The binder covers a patch of the target, a stress-response A/B barrel domain-containing protein from Verrucomicrobiaceae, where helices lie alongside beta strands. Hydrophobic side chains fill the middle, with polar and charged ones around the rim. Every structure and binding effect here comes from computation, not measurement.

Target sequence: MHSYHVYFTPKDGVSDRELLTQVHQFMEGQFGSNLAISYRVLRMTNKASCGDLPDFHLIVDYASEADIQCAFQNMKAHYREEPHAPLMKMVSTFRVAFSKDETPEATL

Starting binder, a 72-residue helical miniprotein: GSEELRELFERAVEQIERIADENGLSEEARREVIDFAREILEEGEEDIEEFKNQLFFTFMYAAFLISQEQNQ

The binder's third helix runs across target Phe72, Met88, Phe94, Val96 and Phe98, while its second reaches target Lys76, Tyr79 and Arg80. Mutations are always in the binder, and each design is compared with the baseline, meaning the best design so far.

Taken together, Q54H/F64M/S67Y is predicted to bind more tightly than the starting design. Binder Ser67 touches only target Phe98, whereas Tyr67 also reaches Ser99 and Lys100 and hydrogen bonds to His2 and the Ser99 backbone. His54 stays on target Tyr79, and Met64 keeps most of the phenylalanine's contacts. The tyrosine's reach is a plausible explanation, though it isn't isolated. This becomes the baseline.

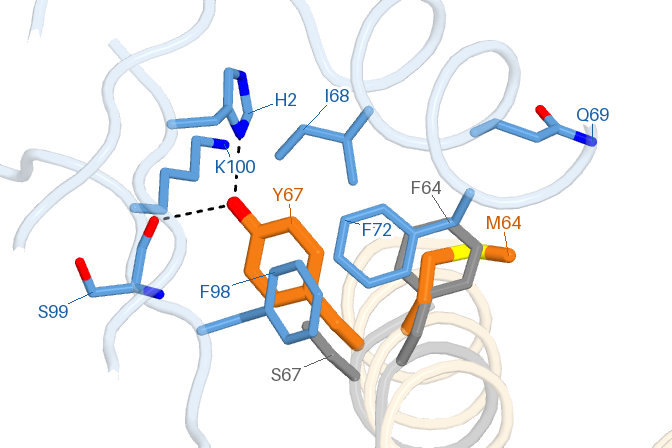
F64M and S67Y near target His2, Phe72, Phe98 and Ser99, with old side chains gray, new ones orange and target residues blue. Dashes in these pictures mark polar contacts in a single prediction; the text follows the consensus of the predictions, so the two can differ.

The E39Q/E43A/F59A variant, modelled with the target, looks like a weaker binder. Binder positions 39 and 59 make little or no contact either way, but Ala43 gives up the salt bridge to target Arg80, the likeliest cost.

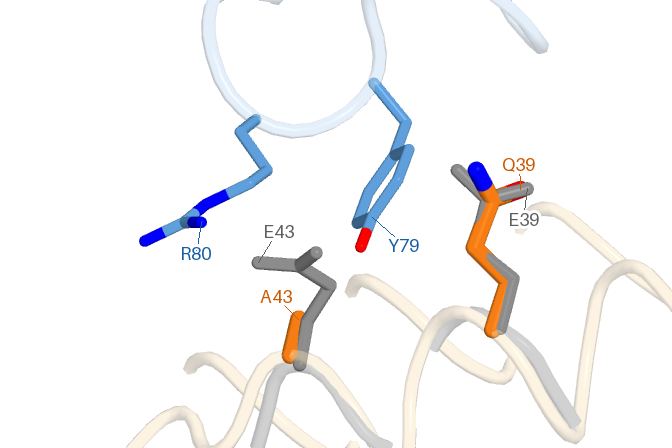
E43A and E39Q beside target Tyr79 and Arg80.

Grafting F36G/H54W/F56Q onto the baseline greatly loosens its predicted grip, and no reliable complex emerges. It removes the binder's rings from target Lys76/Tyr79 and Met88/Phe94/Val96, and puts a bulkier one where His54 meets Tyr79. Any of these could hurt.

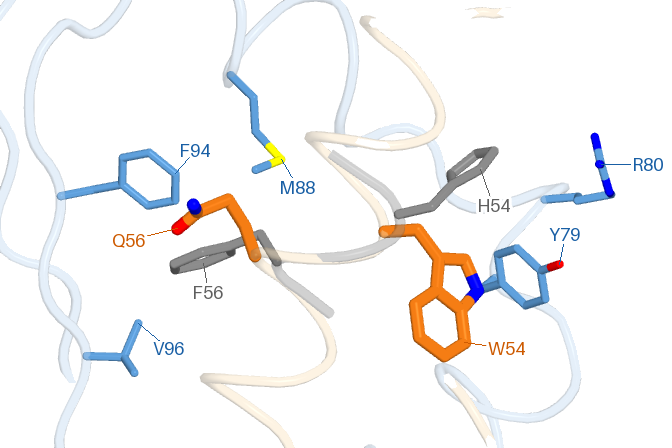
F56Q and H54W, laid onto the earlier pose, near target Tyr79, Met88 and Phe94.

So here's the deal with G44D/M60A: it's predicted to bind better. In the binder's loop, Asp44 replaces a backbone hydrogen bond to target Arg80 with a salt bridge. Ala60 keeps target Met75 but loses Phe72 and Val96. Perhaps the charge pair helps, or the smaller residue lets the helix settle. Both mutations carry forward.

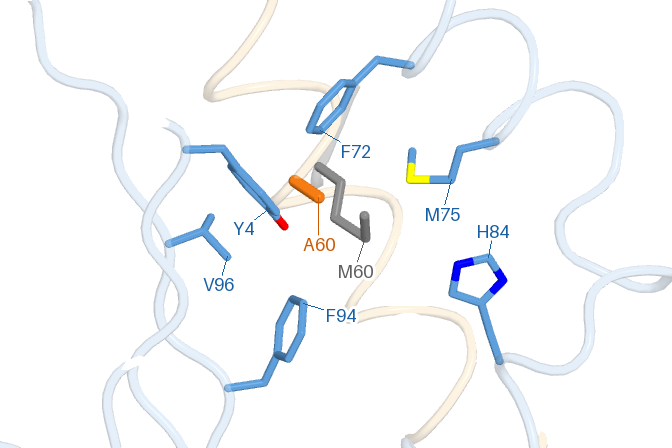
M60A among target Phe72, Met75 and Val96.

As a set, E32D/D44E/A60V is predicted to bind less tightly than the baseline. Binder Asp32 gains a salt bridge to target Lys76, and Val60 adds target Tyr4, Phe72 and Val96. However, Glu44 loses Arg80, and binder Tyr61 slips off target Phe72 and Met75. New contacts can come at the expense of existing ones.

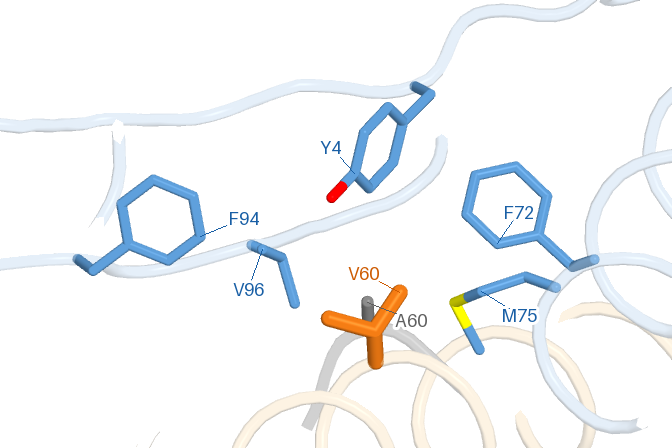
A60V near target Tyr4, Phe72, Met75 and Val96.

In the model, H54Y/F56Y/Y61F/M64L is a much weaker binder. Binder Tyr56 leaves target Met88, Val91 and Phe94 for Arg95, and Phe61 lacks the hydroxyl that bonded to target Gln73. Tyr54 and Leu64 add contacts, apparently too little compensation, and binder Asp44 loses its salt bridge.

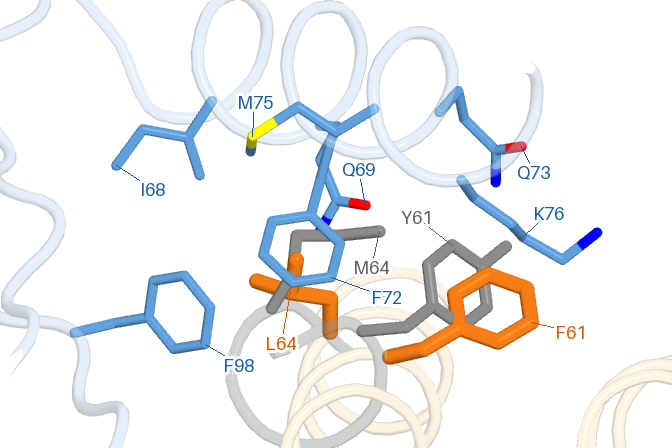
M64L and Y61F near target Gln69, Phe72, Gln73 and Lys76.

Adding E43V/D44E/N71A sharply weakens the computed grip, leaving no trustworthy pose. It alters both binder acids beside target Arg80 and removes Asn71's hydrogen bond to target Glu65. Glu44 has now appeared in two designs predicted to be weaker, hinting that side-chain length matters there.

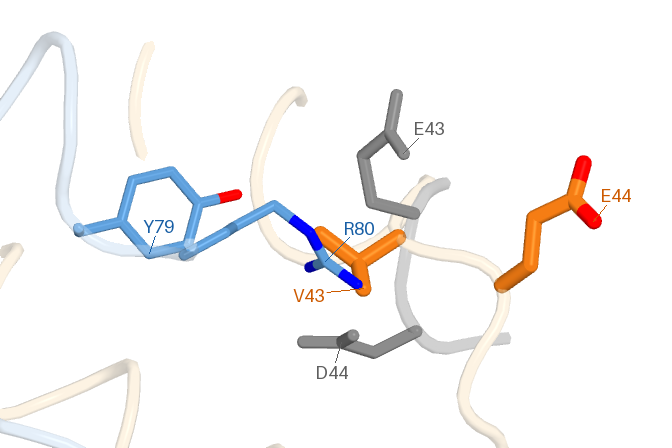
E43V and D44E, superposed on the earlier pose, beside target Tyr79 and Arg80.

With F9Y/F56R/Q68S, predicted binding is about the same, so the baseline stays. Binder Arg56 still lies on target Met88 and Phe94 and hydrogen bonds to the backbone of Met88, Val91 and Ser92, which may make up for the missing ring. Ser68 bonds to target Glu65 and Gln69, where Gln68 only grazed Gln69. Position 9 is off the interface.

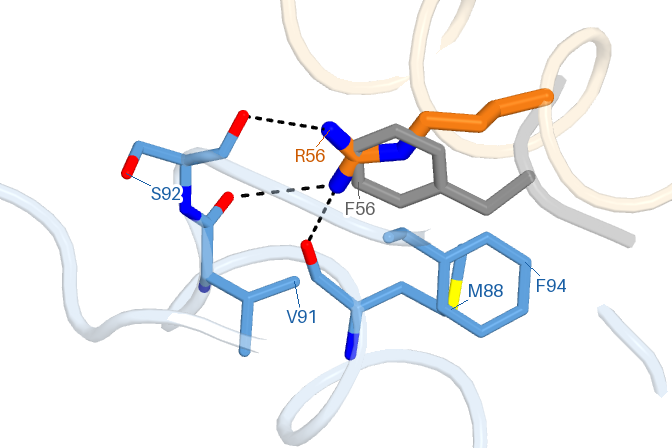
F56R against target Met88, Val91, Ser92 and Phe94.

Taken together, N53S/A63V/Q68S/N71Q is expected to bind more tightly and becomes the baseline. Binder Ser53 keeps target Met88 and Lys89, Val63 adds Val96 to its Phe98 contact, and Ser68 again bonds to Glu65 and Gln69. Gln71 touches Glu65 without the old hydrogen bond. Elsewhere, binder Glu49 pairs with target Lys11. No single mutation can claim the gain.

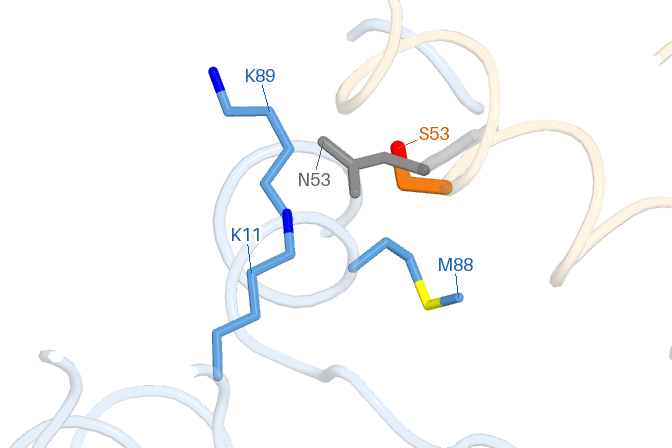
N53S near target Lys11, Met88 and Lys89.

Modelled with the target, F36W/E46W/E50Q/M64L looks far weaker and finds no dependable placement. Binder Glu46 supplies the baseline's salt bridge to target Arg80, which tryptophan cannot do. Trp36 adds bulk by target Lys76 and Tyr79, and branched Leu64 replaces flexible methionine against Phe72 and Phe98. Position 50 is peripheral.

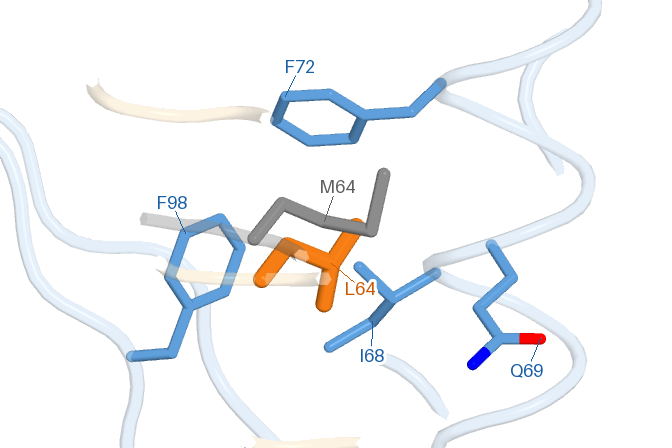
M64L beside target Gln69, Phe72 and Phe98.

Putting E50K/S53D/F56L/Y61M on the baseline greatly loosens the predicted grip, again without a credible pose. Two binder aromatics go, one from target Met88 and Phe94, the other from Phe72 and Lys76. Asp53 also brings charge next to target Met88, and Lys50 could repel target Lys89.

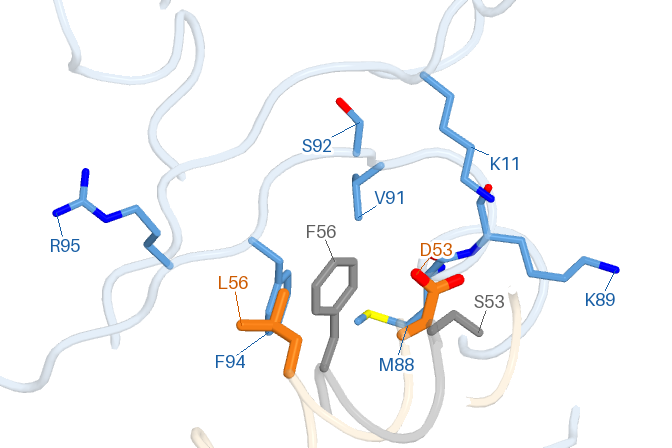
F56L and S53D, overlaid on the earlier pose, near target Met88, Lys89 and Phe94.

The story with E46D/I48L/V63A/M64R is worse predicted binding. The shorter binder Asp46 no longer holds target Arg80, and Ala63 loses Val96. Arg64 keeps the methionine's contacts but puts a charge beside target Phe72 and Phe98, while binder Ser68 loses Gln69. Position 48 stays clear of the target.

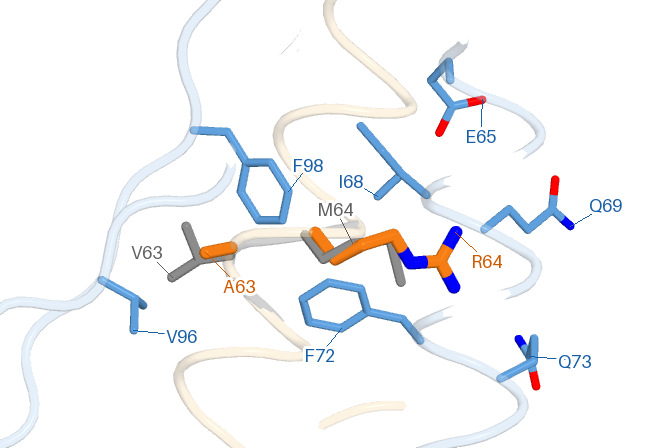
M64R and V63A near target Gln69, Phe72, Val96 and Phe98.

A29N/F56R is expected to bind about as tightly as the baseline, which stays. Binder position 29 makes no steady contact, so this nearly isolates Arg56. It covers the same target residues as phenylalanine and bonds to the Met88 and Val91 backbone, apparently an even trade.

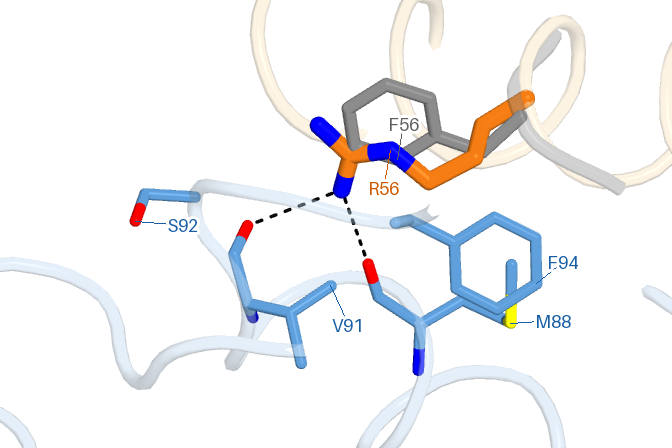
F56R with target Met88, Val91, Ser92 and Phe94.

The modelled E43D/F57Q/Y61V variant is a far weaker binder, with no convincing pose. Binder Glu43 only brushes the target by now, so suspicion falls on losing Phe57 and Tyr61, which together cover target Phe72, Met75, Lys76 and His84.

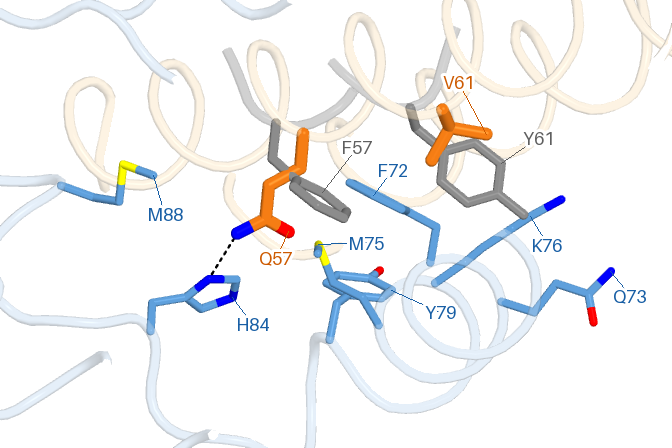
F57Q and Y61V near target Phe72, Met75, Lys76 and His84.

Grafting on L5T/V63A leaves the predicted grip about unchanged, and neither is kept. Binder position 5 is off the interface, and Ala63 holds target Phe98 while dropping Val96. That suggests valine contributes little to the earlier four-mutation gain.

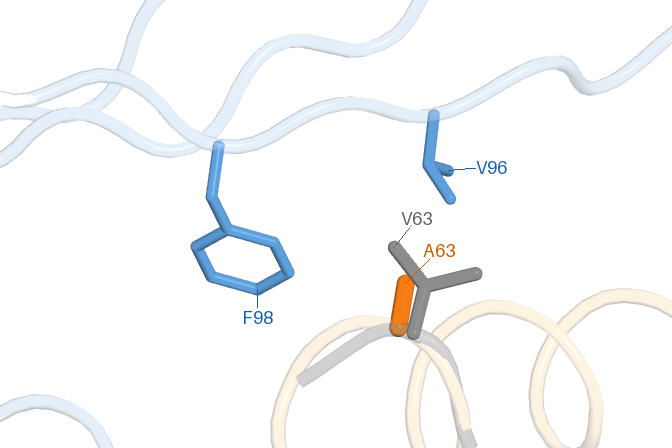
V63A beside target Val96 and Phe98.

As for F36L/E43D/A60S/Y67L, it's predicted to bind far worse, and its placement is uncertain. Binder Leu67 cannot make tyrosine's hydrogen bonds to target His2 and Ser99. Ser60 puts a hydroxyl by target Phe94 and Val96, and Leu36 removes the ring on Lys76 and Tyr79. These effects can't be separated.

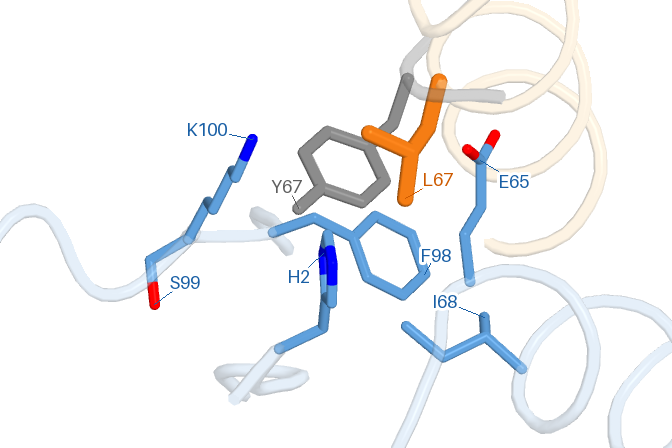
Y67L near target His2, Phe98 and Ser99.

Taken together, E50Q/A60Q/Y67W/Q71E is expected to bind much less tightly. Binder Trp67 still covers target His2 and Phe98 but loses both hydrogen bonds, and Glu71 sits near the like-charged target Glu65. Gln60 gains a bond to target Tyr4, yet brings a larger polar group onto Phe94 and Val96. Position 50 remains marginal.

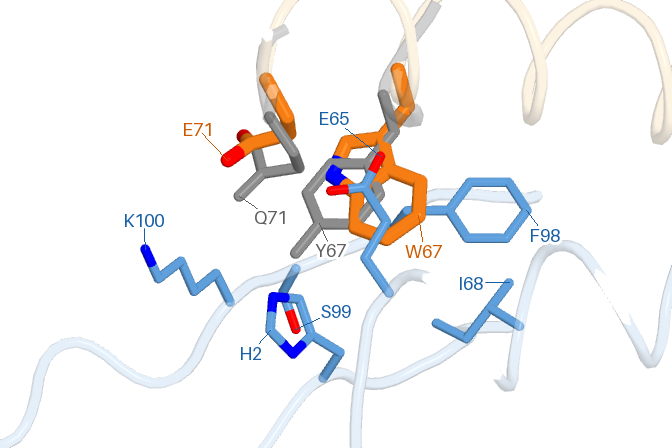
Y67W and Q71E near target His2, Glu65, Phe98 and Ser99.

The best design overall therefore combines Q54H/F64M/S67Y, G44D/M60A and N53S/A63V/Q68S/N71Q. It has a confidently modelled interface and is predicted to bind far better than the start.

Final sequence: GSEELRELFERAVEQIERIADENGLSEEARREVIDFAREILEEDEEDIEEFKSHLFFTFAYAVMLIYSEQQQ

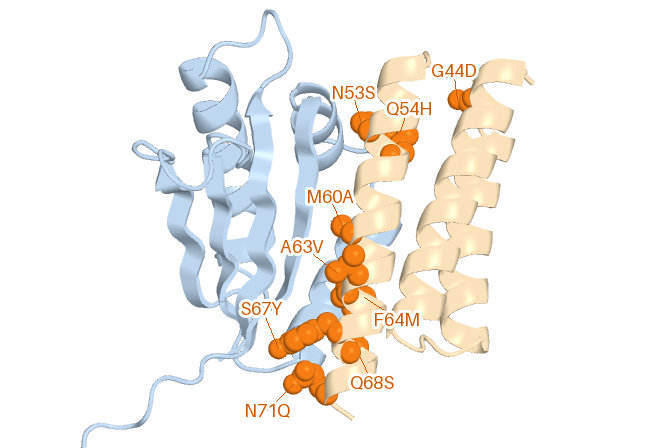
The whole final complex, with the target pale blue, the binder pale orange and side chains changed from the start as orange spheres.

For this target, the predictions favor a hydrophobic helix face with polar contacts at its edges, although most of the evidence comes from grouped mutations. They favor aromatics at binder positions 36, 57 and 61 over the target's Phe72-to-His84 stretch, alanine at 60, and methionine at 64 against target Phe72 and Phe98. Position 56 takes phenylalanine or arginine, and 63 takes alanine or valine.

At the edges, they favor binder Tyr67 bonding to target His2 and Ser99, Ser68 beside Glu65 and Gln69, and an acid that actually reaches Arg80, finally Glu46. Binder His54 on target Tyr79 and Glu49 opposite Lys11 round out the interface.

The things to avoid, going by the predictions, are stripping several rings at once, enlarging binder position 60, using leucine or arginine at 64, losing the Tyr67 hydroxyl, leaving target Arg80 unpaired and placing an acid next to target Glu65.